The surface that the binder covers on its target, a bacterial DUF86 domain-containing protein, is made of two helical stretches and a loop leading into the first. It mixes nonpolar side chains with polar and charged ones. The binder is a 72-residue minibinder that meets this surface with its second and third helices and the loop between them.

Target sequence: MNSKTLRVPDYLGHILQAIDRIQAYTDQASKQAFVDNAQLQDAVIRNLEIIGEASRNVQLHGPDLIAQHQDIPWSALYAMRNRISHGYWSVDLEIVWTVVQRDLPDLRVQLQSLVSQLKA

Starting binder sequence: MTLKEMFKTLEEYKAKADGYSDEQKKILSSAEDNLRMVSYFVSDEDEIPDLKQALKDFAKVFADALSRIDNA

Nothing here has been measured; all structures and all effects on binding are computed predictions. Each design makes a change to the running best, which at first is the starting binder.

## Design 1: N34G

In the binder's second helix, N34 hydrogen-bonds to the backbone of target D71 and rests against P73. Introduced into the running best, N34G is predicted to preserve binding, and the running best stays as it is. Glycine only grazes target P73 and A76, which suggests that the asparagine's contacts bring little net benefit.

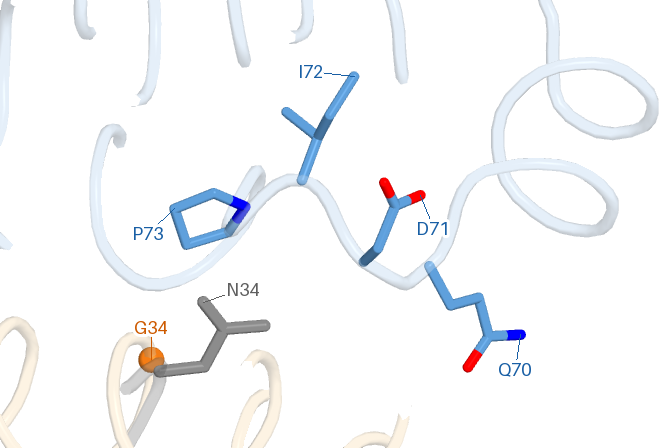
N34G beside target Q70, D71 and P73, with the old side chain in gray, the new residue in orange and the target's residues in blue. In every panel, a dashed line is a polar contact in that particular model; the description keeps to bonds found in a majority of the models.

## Design 2: F41L

Binder F41, also in the second helix, lies among target A79, M80, R83, I95 and V99, and its backbone hydrogen-bonds to R83. Checked in silico, F41L looks like a large downgrade and is dropped. The variant cannot be placed reliably on the target, so no contacts are available to explain the loss.

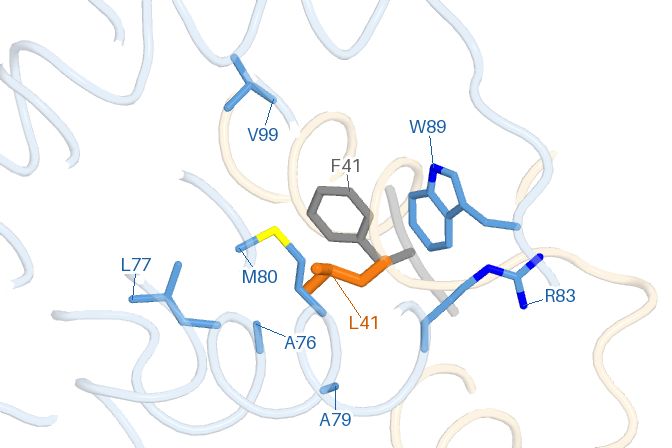
F41L with target A79, M80, R83, W89 and V99.

## Design 3: I48T

I48, in the binder's loop, leans on target H86. The I48T variant's predicted affinity is maintained, and the change is not adopted. Threonine still meets H86, so a smaller branched side chain appears sufficient. Elsewhere, binder F58 gains contact with target S75, while binder M37 parts from target L77.

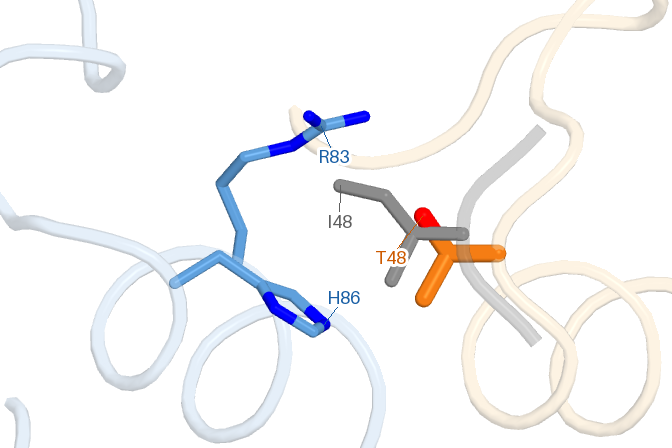
I48T beside target R83 and H86.

## Design 4: F41Y

F41Y adds a hydroxyl to the binder ring that touches target A79, M80, R83, I95 and V99. Against the target, this variant is predicted to perform far worse than the running best, and it is set aside. No dependable bound structure emerges. A polar tip may be unwelcome among largely nonpolar neighbors, but there are no contacts to confirm this.

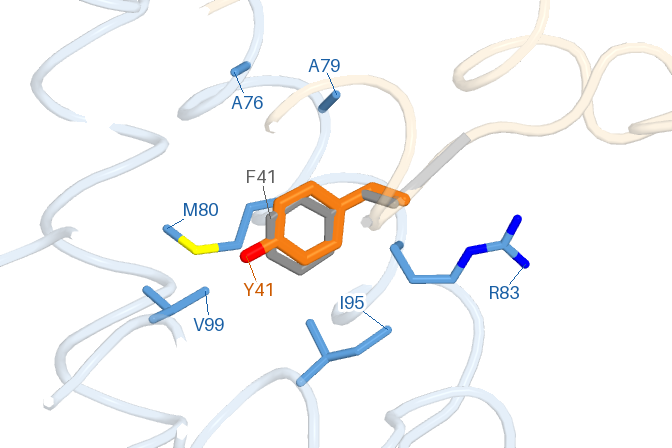
F41Y among target A79, M80, R83, I95 and V99.

## Design 5: L51Y

L51, in the binder's third helix, touches target N82. The modelled L51Y variant associates less readily than the running best, so leucine stays. Tyrosine contacts target N82 and R83 and hydrogen-bonds to the N82 backbone. Binder V61 also reaches target Q70, but binder I48 loses target H86. Accommodating the ring may cost more than the new contacts return.

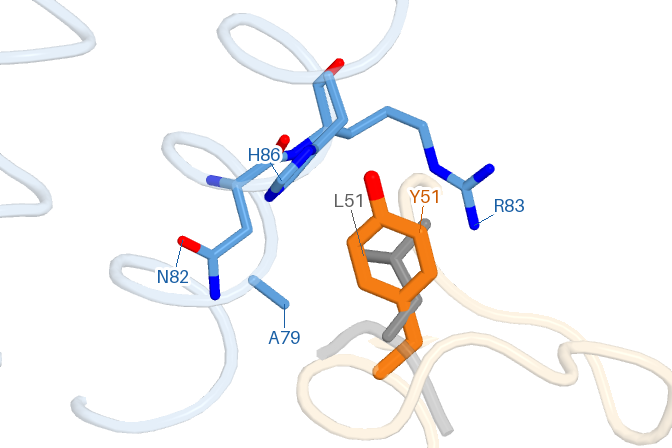
L51Y with target A79, N82, R83 and H86.

## Design 6: N34Q

N34Q adds a methylene to the binder side chain that touches target P73 and hydrogen-bonds to the D71 backbone. Built into the running best, the change is predicted to tighten binding greatly, and this design becomes the new running best.

Glutamine keeps the old contacts and also hydrogen-bonds to the backbone of target Q70. Binder R68 now lies against Q70 and hydrogen-bonds to it as well. Since removing the asparagine side chain makes little difference, the likely advantage is reach: the longer side chain presents its amide where the target's loop can engage it more fully.

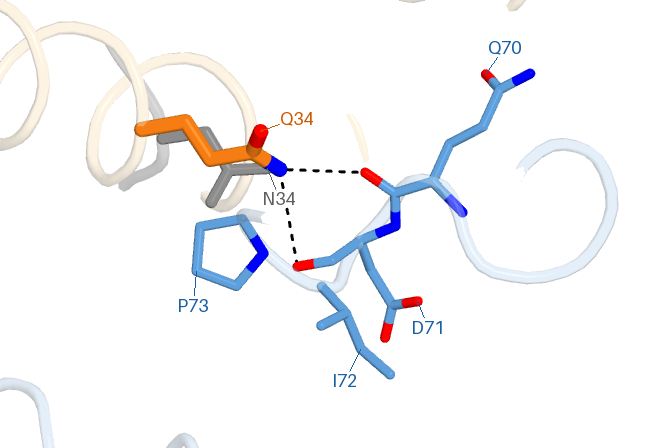
N34Q beside target Q70, D71, I72 and P73.

## Design 7: F41H

With Q34 in place, binder F41 still touches target A79, M80, R83, I95 and V99. The F41H variant's computed affinity falls sharply, and phenylalanine is retained. Histidine holds A79, M80 and R83, including the backbone hydrogen bond, but misses I95 and V99. Binder S30 loses target D71, and binder M37 trades target L77 for D103. The smaller, more polar ring probably fills this hydrophobic pocket poorly.

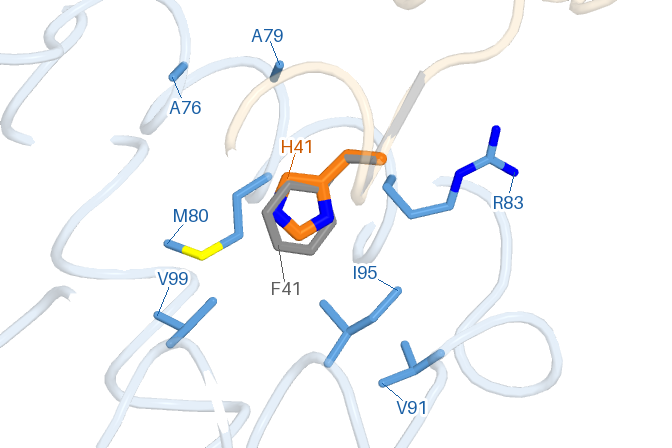
F41H among target A79, M80, R83, I95 and V99.

## Design 8: A54L

A54, in the binder's third helix, sets its methyl group against target A79. Evaluated computationally, A54L looks like a downgrade and is not kept. Leucine reaches target Y78 as well as A79, and binder M37 picks up target D103. However, binder M37, F41 and D50 lose their packing against target L77, V99 and N82, respectively. The added nonpolar bulk seems to disturb the wider fit.

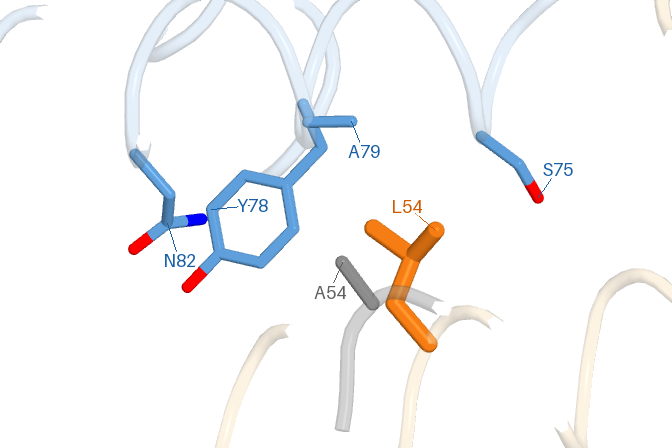
A54L with target S75, Y78, A79 and N82.

## Design 9: D33V

D33, in the binder's second helix, only brushes target R102. The D33V variant is expected to perform on par with the running best, which is unchanged. Valine makes glancing contact with target D103, and binder S30 loses its hydrogen bond to the backbone of target D71. The position is probably too peripheral for its charge to matter much.

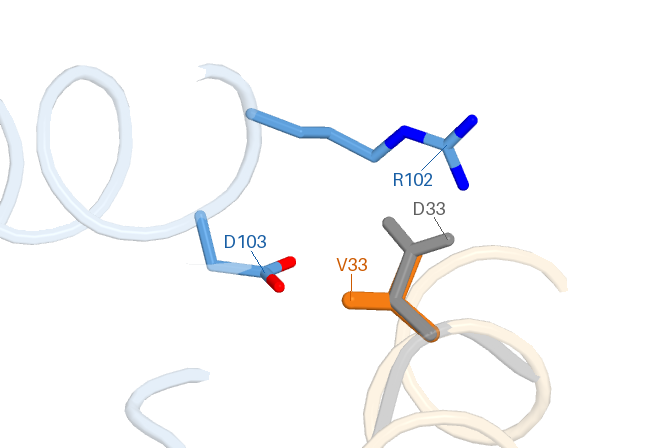
D33V near target R102 and D103.

## Design 10: F41L

F41L, now in a binder carrying Q34, replaces the ring that spans target A79, M80, R83, I95 and V99. The variant is predicted to associate far less readily than the running best and is discarded. Leucine keeps A79, M80 and the backbone hydrogen bond to R83, but no longer presses against R83, I95 or V99. Binder Y40 also loses target V99. Hydrophobicity alone appears insufficient without the ring's breadth and reach.

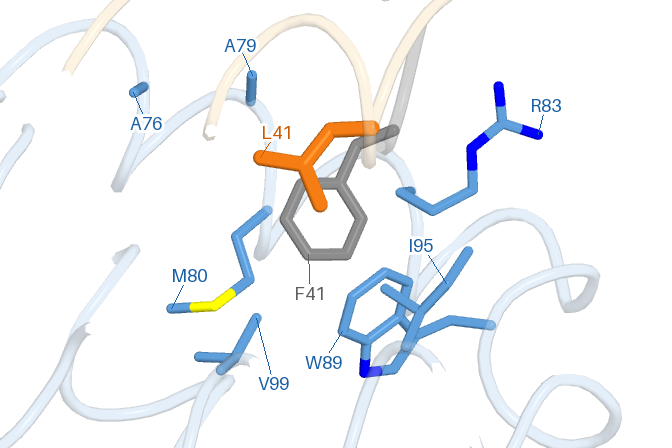
F41L among target A79, M80, R83, I95 and V99.

## Design 11: D50L

D50, in the binder's third helix, touches target N82, hydrogen-bonds to it through its own backbone, and also hydrogen-bonds to target H86. Placed in the running best, D50L leaves predicted binding about the same and is not carried forward. Leucine retains only the packing against N82. The lost hydrogen bonds may be worth little more than the bonds these groups can make with water.

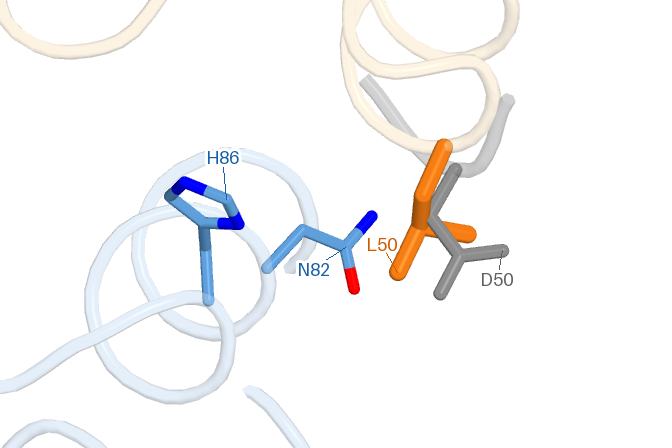
D50L beside target N82 and H86.

## Design 12: F41D

F41D puts a short, acidic side chain where the binder's ring meets target A79, M80, R83, I95 and V99. In silico, it looks like a severe downgrade and is rejected. The bound arrangement is too uncertain to assign contacts. Plausibly, the nearby R83 cannot compensate for losing the ring and drawing a carboxylate out of water.

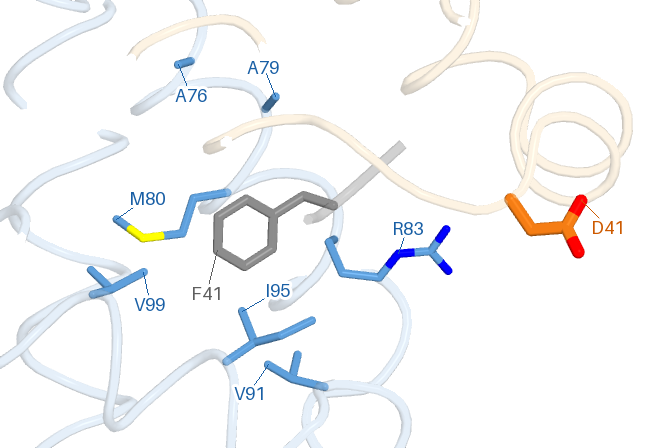
F41D, laid onto the earlier design's pose, with target M80, R83, I95 and V99.

## Design 13: D50K

D50K reverses the charge of the binder residue that engages target N82 and H86. The variant's modelled affinity holds steady, and aspartate stays. Lysine lies against N82 without the former hydrogen bonds and brings its positive charge close to that of target R81. Together with the leucine result, this suggests a permissive position, perhaps exposed enough for solvent to screen the repulsion.

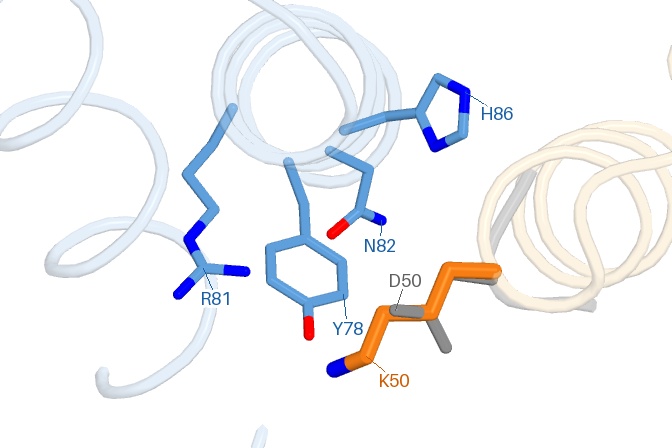
D50K with target Y78, R81, N82 and H86.

## Design 14: A54N

A54N adds an amide to the binder side chain that touches target A79. Against the target, this variant is predicted to perform better than the running best and takes its place, so both Q34 and N54 go forward.

Asparagine keeps the A79 contact while touching and hydrogen-bonding to target N82. The contrast with leucine suggests that extra size alone does not help here, whereas a compact polar group can pair with the target's own amide.

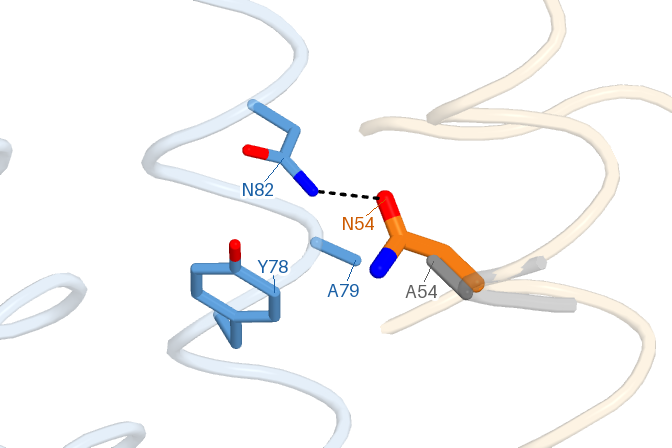
A54N beside target Y78, A79 and N82.

## Design 15: F41Y

In the new running best, binder F41 contacts target M80, R83, I95 and V99. The F41Y variant is computed to associate less readily and is not adopted. Tyrosine meets A79, M80 and R83 and preserves the backbone hydrogen bond, but loses I95 and V99. Binder M37 exchanges target L77 for D103. The hydroxyl probably keeps the ring from settling against the aliphatic side of the pocket.

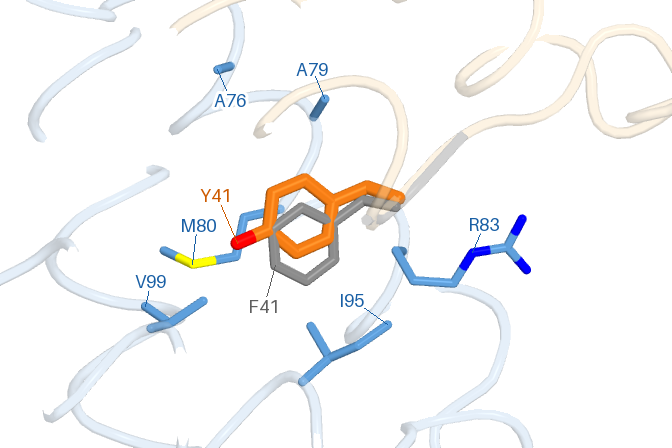
F41Y with target A79, M80, R83, I95 and V99.

## Design 16: F41L

F41L, this time alongside Q34 and N54, removes the binder ring lodged among target M80, R83, I95 and V99. Made in the running best, the change is predicted to loosen binding and is dropped. Leucine keeps the backbone hydrogen bond to R83, but its side chain meets only A79 and M80. Binder Y40 loses target V99, and binder M37 swaps target P73 for M80. Again, leucine seems too short to span the pocket.

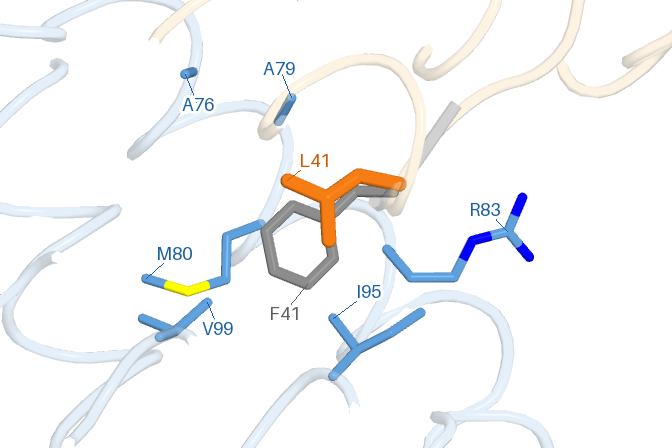
F41L with target A76, A79, M80, R83, I95 and V99.

## Design 17: L51I

Binder L51 now rests against target N82 and R83. Checked by computation, L51I looks like an even trade, and leucine remains. Isoleucine touches the same residues, so an aliphatic side chain of this size appears to fit wherever its branch lies.

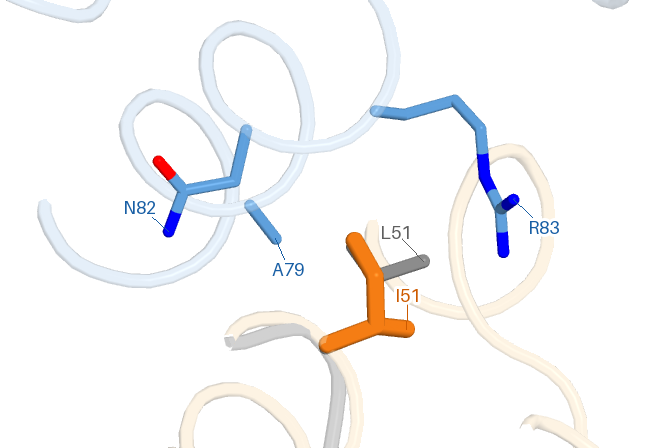
L51I beside target A79, N82 and R83.

## Design 18: F41I

F41I substitutes a β-branched side chain for the binder ring that contacts target M80, R83, I95 and V99. The variant's predicted affinity decreases steeply, and the running best stands. Isoleucine touches A79, M80 and R83 and keeps the backbone hydrogen bond, but misses I95 and V99, while binder Y40 also loses target V99. As with leucine, insufficient reach is the likely cause.

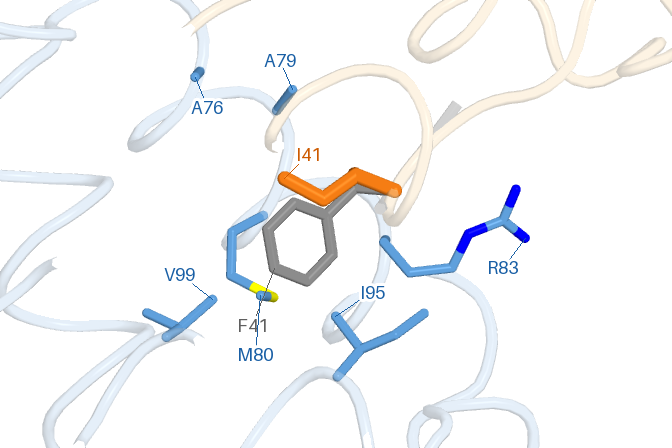
F41I among target A79, M80, R83, I95 and V99.

## What the target asks of a binder

The best design overall is N34Q+A54N, which is predicted to bind far better than the starting binder and has a confidently modelled interface.

Final binder sequence: MTLKEMFKTLEEYKAKADGYSDEQKKILSSAEDQLRMVSYFVSDEDEIPDLKQNLKDFAKVFADALSRIDNA

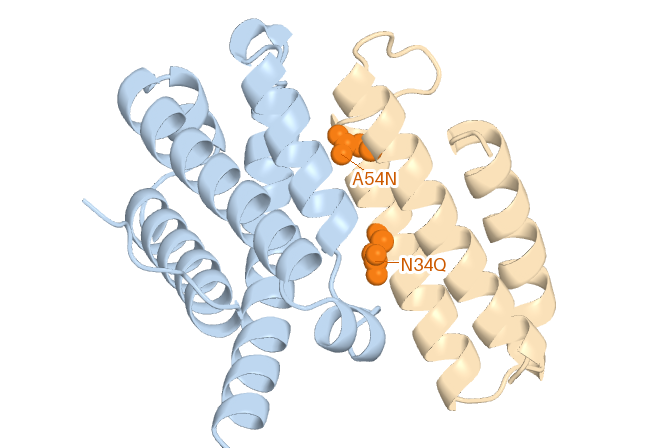
The whole final complex, with the target in pale blue, the binder in pale orange and the side chains changed by N34Q+A54N as orange spheres.

The predictions favor a hydrophobic center flanked by well-placed amides. At the center, binder position 41 calls for phenylalanine, which bridges from target M80 and R83 to I95 and V99. Every replacement that can be placed on the target loses I95 and V99. Binder M37, V38 and Y40 extend this nonpolar patch, and binder D46 forms a salt bridge with target R83, though none of these is tested by a change.

On the flanks, the predictions favor glutamine at binder position 34, long enough to hydrogen-bond to the backbone of target Q70 and D71, and asparagine at position 54, paired with target N82. Binder position 51 accepts leucine or isoleucine, and positions 33, 48 and 50 tolerate the changes tried.

The predictions argue against aliphatic, polar or acidic replacements for binder F41, even one as close as tyrosine. They also disfavor tyrosine at position 51 and leucine at position 54, where contacts gained locally come with contacts lost elsewhere.